# Side-chain replacements in a minibinder for a copper(I)-binding protein

The target is a copper(I)-binding protein from Pseudomonadota.

Target sequence: MRVVAVLLALSAGCAHAADIEVVAPWTRATVRLLKVSSAYMELRSAQGATLVGASSPVAGSVELHEMRMEGDLMKMRFVPRLPLPAGKSVALTPGGYHLMLYDLKQQLQEGTRVPIRLDFEISGGGRESLQIQAEVRPLR

Starting binder sequence: QNGNRIVLFARLSKSGDDSFNVKIYRPDDDLYSQFEVEASDFEELYEAIVKTLDEQGIPYDSINLDYYEQ

Co-folded model of the target and the binder:
């Protein structure tokens, strides 16, 4: 008699918790004199999302950029919104999409981790944020 | 001030065990400088690049390193 009402309420919330996956986030090590680095990762949204912002406590700002080489011309642009089509992986890689970490407040040392907050617009109109830990890697 | 907005990109390719070919770019510009440096670790590499840019009189606020294996 009252069992039916309870079952409908339980199914509505679970799908959002697992929608966005961040795989192998990493950033390049720096020396104390350098105030910039880049971060890379794979992003996947099962239902579809858009990356719309990023920040980190170790940087003054974090921006999404796209780089393309046309011969010896380096083209680079700010990307305010990066779509994550449902069920497809989107890569942030050297020579492509990447996060720029500007005005670093500390040296990024190999073997440590950098917290990065990623902000998403999700399918259905909401917003979600994820905190990830980017591995600081050496050059190579 | 929000700091460094003029960022040079140093694209590296390894030319030997401790040798690197370095190409310097400004965003939306052609190749700005190219040189070789010797370095056996990460800090030596950064220091060699900085030294070379200073010797060439190339102004910059920051350098982003990008490794590009040949």
């Amino acid at each position: 008699m009252r069992v039916v009402a309870v079952l409908l309420a339980l199914s509505a919330g679970c799908a959002h918790a697992a929608d966005i996956e961040v795989v192998a986030p990493w950033t390049r090590a720096t020396v104390r004199l350098l105030k910039v680095s880049s971060a890379y990762m794979e992003l996947r949204s099962a239902q579809g999302a858009t990356l719309v912002g990023a920040s980190s406590p170790v940087a003054g700002s974090v921006e999404l950029h796209e780089m393309r080489m046309e011969g010896d011309l380096m083209k680079m642009r700010f990307v305010p919104r990066l779509p994550l089509p449902a069920g497809k992986s989107v890569a942030l890689t050297p020579g492509g999409y990447h996060l720029m970490l500007y005005d670093l407040k500390q040296q990024l040392q190999e073997g440590t981790r950098v917290p990065i907050r990623l902000d998403f617009e999700i399918s259905g109109g909401g917003r979600e944020s994820l905190q990830i830990q980017a591995e600081v890697r050496p050059l190579r | 001030q929000n700091g460094n907005r003029i960022v040079l990109f140093a694209r590296l390719s390894k030319s030997g065990d401790d040798s690197f070919n370095v190409k310097i770019y400004r965003p939306d510009d052609d190749l700005y400088s190219q040189f070789e440096v010797e370095a056996s670790d990460f800090e030596e590499l950064y220091e060699a690049i900085v030294k070379t840019l200073d010797e060439q009189g190339i102004p910059y606020d920051s350098i982003n390193l990008d490794y590009y294996e040949q």

All structures and binding effects described here, however plausible, are computed rather than measured.

## Trial 1: D29Q and D66R

The binder's Asp29 and Asp66 are strand residues with unknown contacts, since the starting design cannot be placed reliably on the target. With D29Q and D66R, the predicted outcome for binding is a decline. The variant cannot be placed either, so contacts offer no explanation.

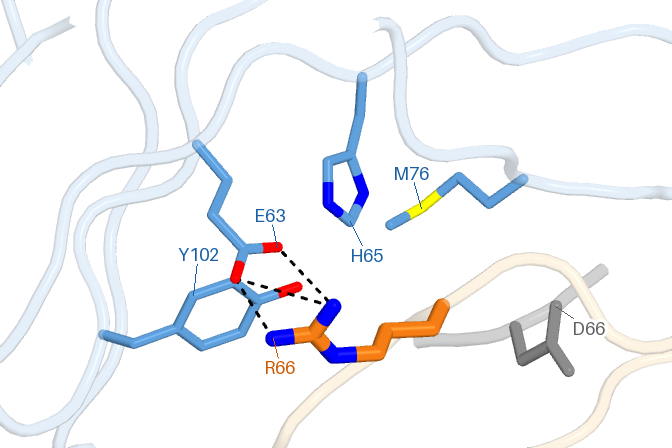
Overlay of D66R near the target's Glu63, His65, Met76 and Tyr102, with the old side chain gray, the new one orange and target residues blue. Dashes in these pictures mark polar contacts in a single prediction; a bond that most other predictions lack is treated as absent in the text.

## Trial 2: F9H and K14R

Phe9 and Lys14, in the binder's first strand, likewise have no established partners. Per the model, binding after F9H and K14R moves downward. The pose remains uncertain, and the starting design stays the running best.

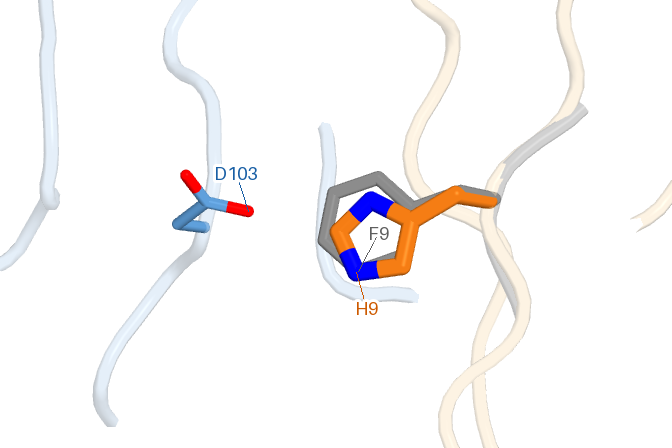
Overlay of F9H near the target's Asp103.

## Trial 3: S62A

Ser62 lies in the binder's fifth strand, its contacts unknown. S62A gives a better predicted binder and becomes the running best. A credible pose emerges, with Ala62 against the target's Val36. Losing the hydroxyl probably suits this nonpolar neighbor.

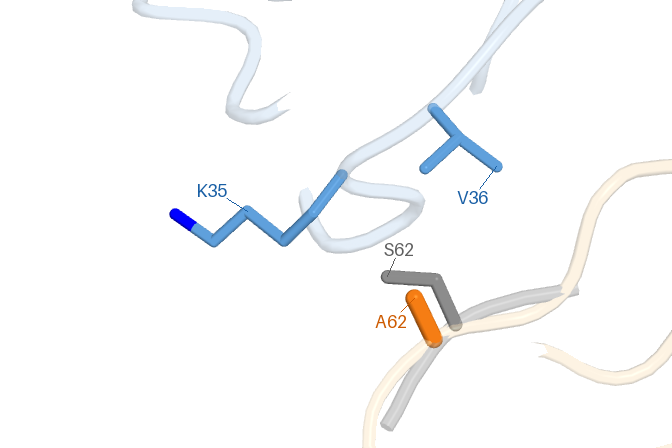
S62A beside the target's Lys35 and Val36.

## Trial 4: D30H and Y68Q

The binder's Asp30 grazes the target's Asp72 and Leu73, while its loop residue Tyr68 rests on the target's Leu139 and Arg140. The D30H and Y68Q variant is predicted to be a much weaker binder. Its placement becomes unreliable, perhaps because glutamine lacks the ring's broad surface, though either replacement could be responsible.

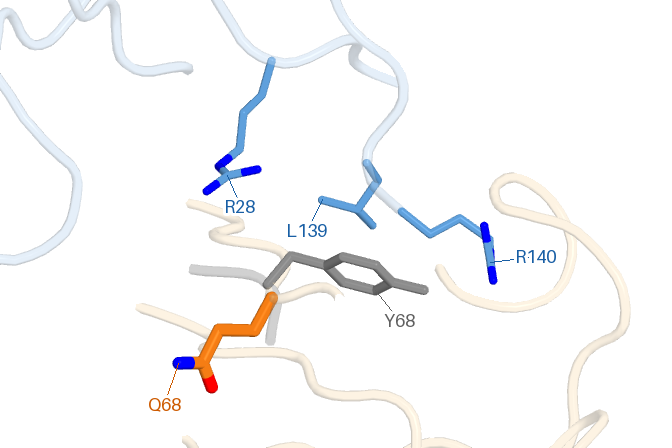
Overlay of Y68Q near the target's Arg28, Leu139 and Arg140.

## Trial 5: D29N and D66P

The backbones of the binder's Asp29 and Asp66 hydrogen-bond to the target's Met74 and Arg28, respectively. The D29N and D66P form grips far less tightly in the model. No dependable pose remains. Proline is the likelier cause, since it lacks an amide hydrogen and tends to distort strands.

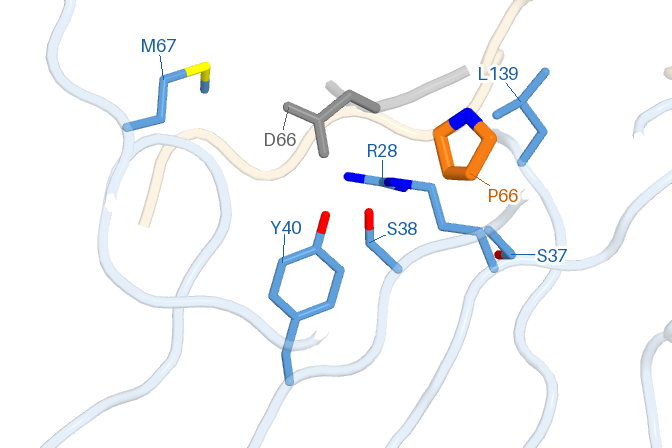
Overlay of D66P near the target's Arg28, Ser38, Tyr40 and Met67.

## Trial 6: F9V and F20Q

The binder's Phe9 nestles among the target's Met74, Met76 and Met100, while Phe20, in its second strand, brushes the target's Arg140. Predictions for F9V and F20Q suggest much poorer binding. The pose is lost. Valine may be too short to reach the methionines, and glutamine could weaken the binder's own fold.

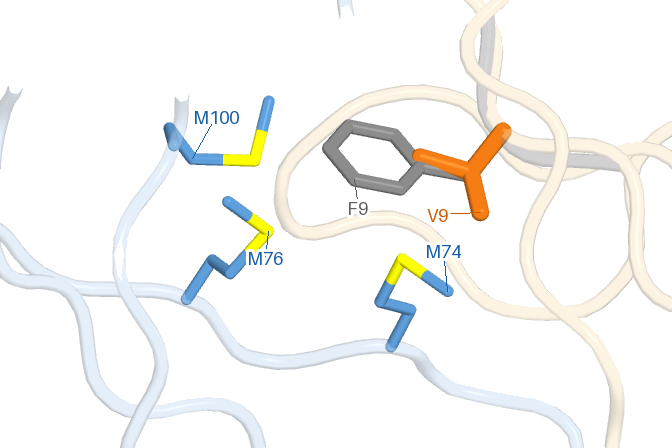
Overlay of F9V near the target's Met74, Met76 and Met100.

## Trial 7: N2H

The binder's loop residue Asn2 has no lasting contact with the target. With N2H, the computed outcome for binding is a decline. The pose becomes uncertain, which the contacts do not explain.

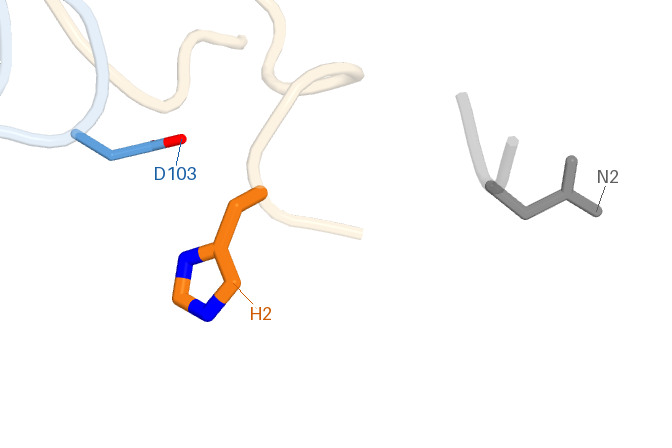
Overlay of N2H near the target's Asp103.

## Trial 8: V7I, R11F and R26E

The binder's first-strand Val7 and Arg11 meet the target's Val36 and Met69, respectively, and its loop residue Arg26 skims Met74. After V7I, R11F and R26E, modelled binding moves downward.

Ile7 now meets the target's Tyr102, Phe11 lies against Met67 and Met74, and Glu26 still skims Met74. The binder's Pro27 gains contact with Met74 and its Asp66 forms a salt bridge with Arg28, while its Tyr25 leaves Asp72. These mixed shifts single out no cause.

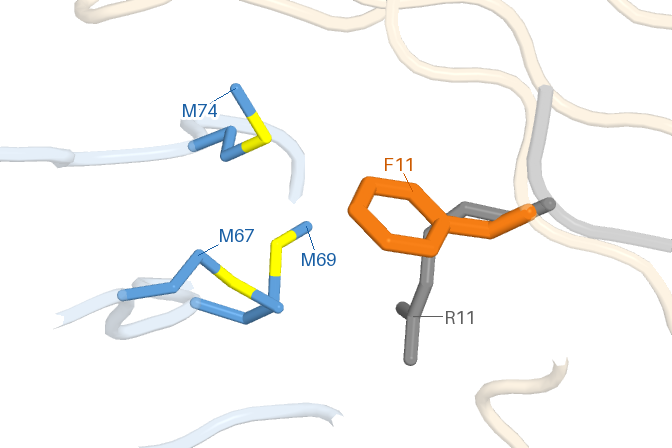
R11F beside the target's Met67, Met69 and Met74.

## Trial 9: L65I

Leu65, in the binder's fifth strand, leans on the target's Leu139. L65I gives a far worse predicted binder. No reliable pose survives. Isoleucine branches closer to the backbone, a shape this version of the interface may not accommodate.

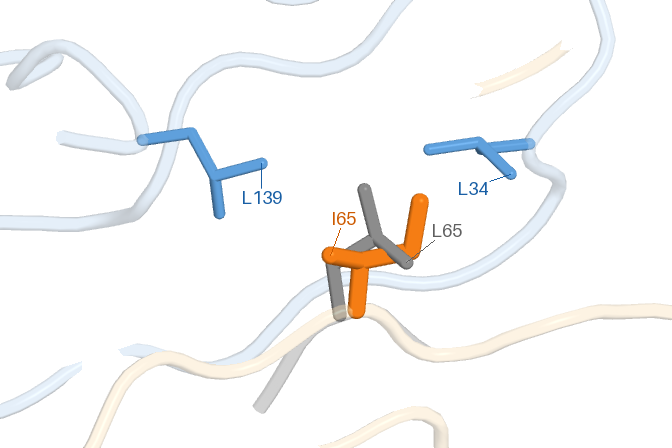
Overlay of L65I near the target's Leu34 and Leu139.

## Trial 10: F20I, R26Q and P27N

The binder's Phe20 and Arg26 lightly touch the target's Arg140 and Met74, and its Pro27 sits against Met76. The F20I, R26Q and P27N variant is computed to be a much weaker binder. It cannot be placed with confidence. Removing proline may loosen the loop, but the three effects are inseparable.

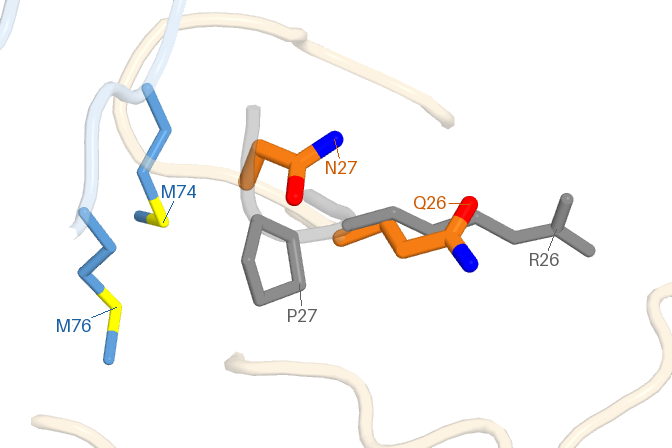
Overlay of P27N and R26Q near the target's Met74 and Met76.

## Trial 11: V7G and Y25M

The binder's Val7 touches the target's Val36, and its second-strand Tyr25 spans Met69, Asp72 and Met74. The V7G and Y25M form is expected to grip less tightly. Its pose is uncertain, plausibly because glycine removes a nonpolar contact and methionine lacks tyrosine's flat face.

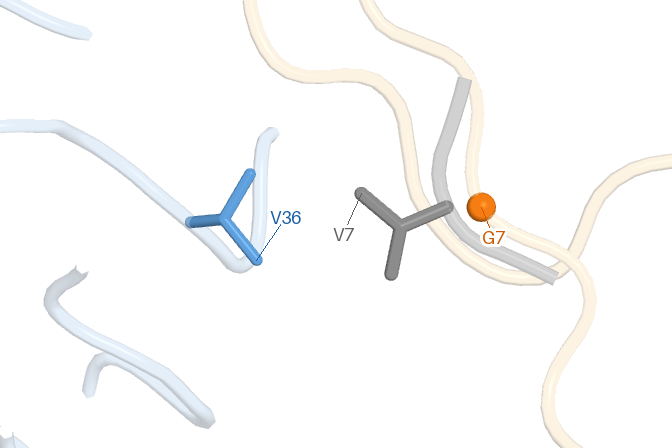
Overlay of V7G near the target's Val36.

## Trial 12: D29Q

Asp29, in the binder's third strand, pairs backbone to backbone with the target's Met74. The prediction for D29Q suggests essentially unchanged binding, and the S62A design remains the running best.

Gln29 keeps the hydrogen bond, as befits a main-chain interaction. Elsewhere, the binder's Asp66 gains a salt bridge with the target's Arg28, and its Leu12 leaves Leu139.

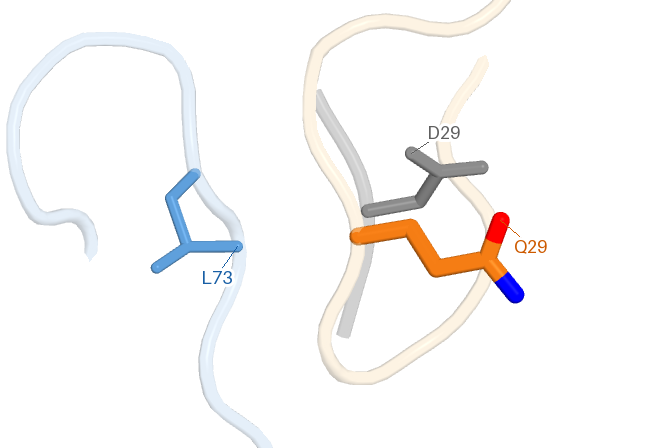
D29Q beside the target's Leu73.

## Trial 13: F42L and N64F

Phe42, in the binder's helix, contacts the target's Ala29 and Leu139. The binder's fifth-strand Asn64 touches Val36 and Met100 and hydrogen-bonds to Ser38. With F42L and N64F, the predicted outcome for binding is an improvement, and both are carried forward.

Leu42 adds the target's Thr30 and Val31 to its contacts. Phe64 gives up the hydrogen bond but covers Arg28, Val36, Ser37, Ser38 and Met100. The binder's Asp66 gains a salt bridge with Arg28, and its Tyr67 engages Arg28 and Arg140. Broader packing probably helps, though neither replacement is tested alone.

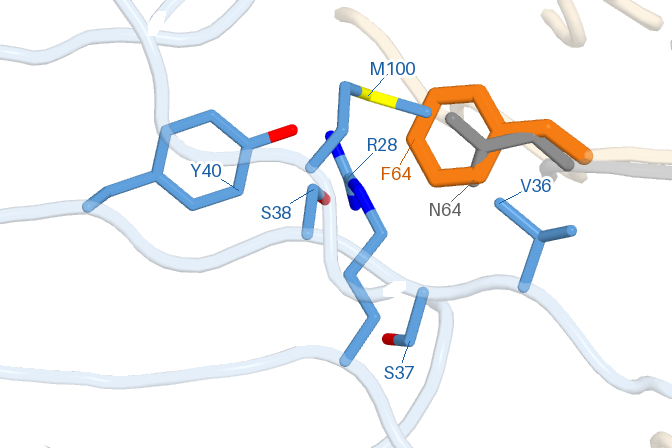
N64F beside the target's Arg28, Val36, Ser37, Ser38 and Met100.

## Trial 14: R11F

The binder's Arg11 now lies along the target's Met69 and Met74. Per the model, binding after R11F moves upward, making this the running best.

Phe11 contacts the target's Met67 and Met74, and the binder's Tyr68 picks up Met69, although its Pro27 leaves Met76 and its Phe64 and Tyr67 leave Arg28. An aromatic ring likely suits these sulfur-bearing side chains better than a charge does. The decline in trial 8 may therefore reflect the accompanying replacements or the earlier background.

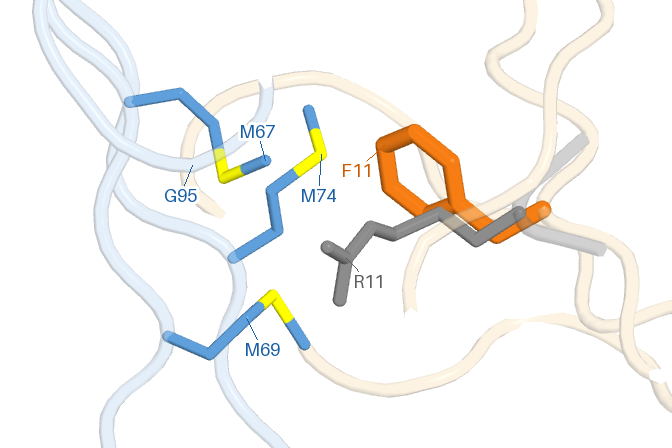
R11F beside the target's Met67, Met69, Met74 and Gly95.

## Trial 15: N2H and D30R

The binder's Asn2 now grazes the target's Glu63, and its Asp30 grazes Asp72 and Leu73. N2H with D30R gives a better predicted binder, and both are kept.

His2 hydrogen-bonds to the target's Glu63 and rests against Tyr102. Arg30 lies against Asp72, plausibly relieving repulsion between two acids, while the binder's Leu65 leaves Leu139. Since N2H alone fared worse earlier, its value may depend on context, or D30R may supply the gain.

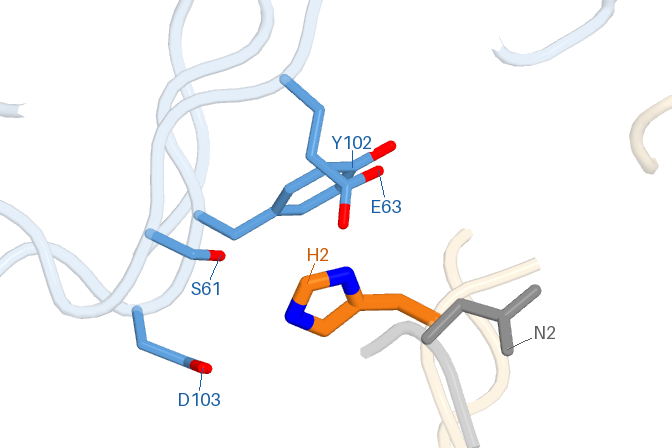
N2H beside the target's Ser61, Glu63, Tyr102 and Asp103.

## Trial 16: K14E and L65Y

The binder's Lys14 has no persistent partner, and its Leu65 touches the target's Leu34. The K14E and L65Y variant is predicted to be a much weaker binder. The pose becomes unreliable. Tyrosine may crowd the site, but the charge reversal could also contribute.

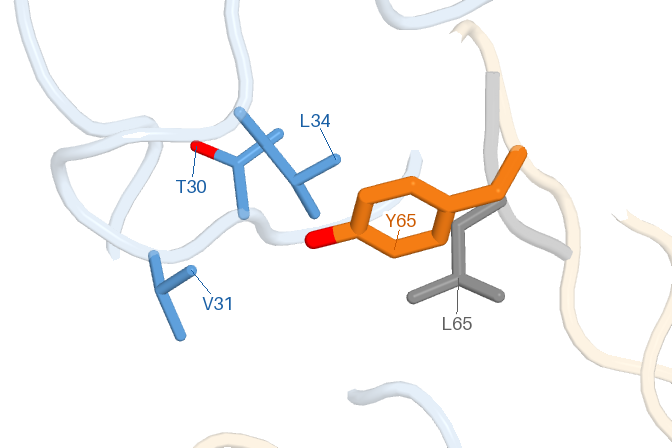
Overlay of L65Y near the target's Thr30, Val31 and Leu34.

## Trial 17: D29R, R30Y and E43Y

The binder's Asp29 pairs with the target's Met74 backbone, its Arg30 meets Asp72, and its helical Glu43 meets Val31. The D29R, R30Y and E43Y form grips about as tightly in the model and is not kept.

Arg29 preserves the backbone bond, Tyr30 covers the target's Asp72 and Leu73, and Tyr43 only brushes Val31. The binder's Leu31 gains contact with Asp72 as its Asp66 leaves Leu139. Gains and losses may cancel, and position 30 apparently need not be positive.

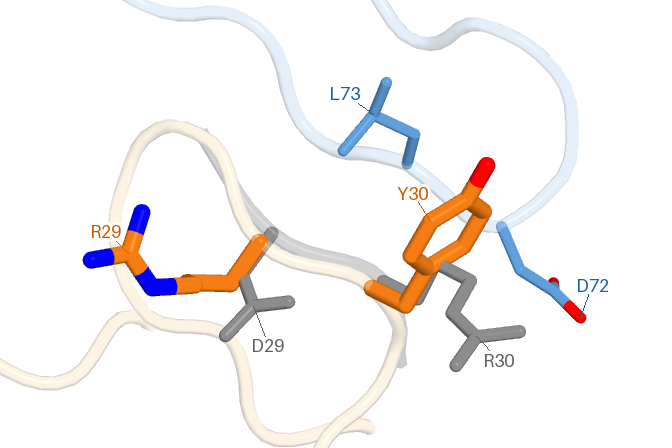
D29R and R30Y beside the target's Asp72 and Leu73.

## Trial 18: D29G and Y67R

The binder's Asp29 bonds to the target's Met74 backbone, and its loop residue Tyr67 rests on Leu139 and Arg140. Predictions for D29G and Y67R suggest poorer binding.

Arg67 touches the target's Arg140 and bonds to its backbone, but leaves Leu139. Gly29 keeps its own bond, yet the binder's Asp28 and Leu31 lose theirs to the backbones of Met74, Met76 and Asp72. Flexible glycine may fray this strand pairing, outweighing new contacts from the binder's Leu65 and Asp66.

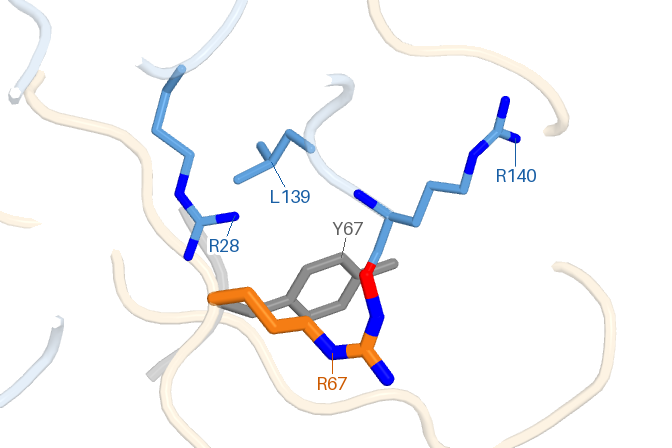
Y67R beside the target's Arg28, Leu139 and Arg140.

## Trial 19: R5K, K14R and L65I

The binder's loop residue Arg5 forms a salt bridge with the target's Asp103, its Lys14 has no steady partner, and its Leu65 touches Leu34. With R5K, K14R and L65I, the computed outcome for binding is an improvement, and all three are kept.

Lys5 and Ile65 retain those contacts, while Arg14 reaches the backbone of the target's Arg140. That hydrogen bond may outweigh the binder's Leu42 and Asp66 leaving Leu139, though no replacement is isolated. Unlike in trial 9, isoleucine is accommodated, perhaps because position 65 now faces Leu34.

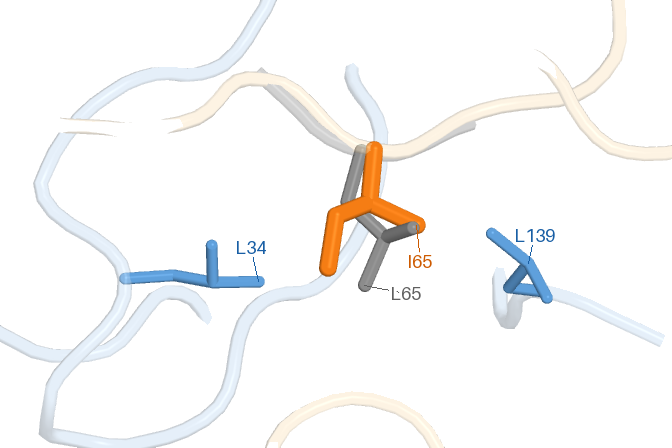
L65I beside the target's Leu34 and Leu139.

## What the target favors

The best design overall carries N2H, R5K, R11F, K14R, D30R, F42L, S62A, N64F and L65I. It has a confidently modelled interface and is predicted to bind far better than the start.

Final binder sequence: QHGNKIVLFAFLSRSGDDSFNVKIYRPDDRLYSQFEVEASDLEELYEAIVKTLDEQGIPYDAIFIDYYEQ

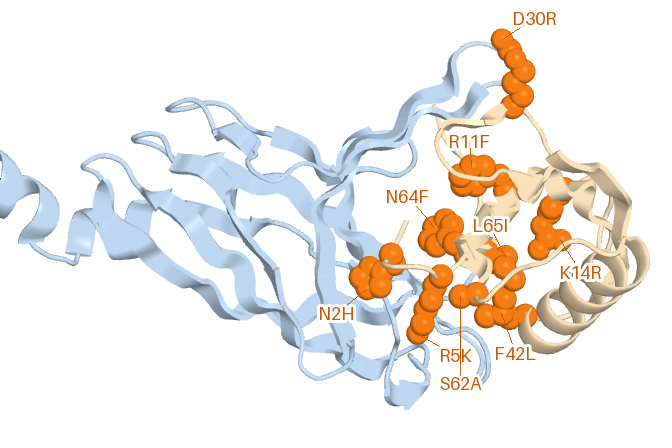
The final complex, with the target pale blue, the binder pale orange and side chains that differ from the start as orange spheres.

The predictions favor aromatic residues at binder positions 9, 11, 25 and 64, covering the target's Met67, Met69, Met74, Met76, Met100 and Val36. Aliphatic residues at binder positions 42 and 65 suit the target's Val31 and Leu34, while the binder's Tyr67 covers Leu139 and Arg140 and its Tyr68 meets Met67 and Met69.

Binder residues 28 to 31 pair with the target's backbone from Asp72 to Met76, and position 29 accepts aspartate, glutamine or arginine. Polar contacts complete the interface: the binder's His2, Lys5, Arg14, Arg30 and Asp66 meet the target's Glu63, Asp103, Arg140 backbone, Asp72 and Arg28, respectively.

The predictions disfavor glycine or proline in the contacting strands, loss of the aromatic rings that meet the methionines, and tyrosine at binder position 65, although these warnings come from combined replacements. They also favor retesting a replacement once its surroundings have changed.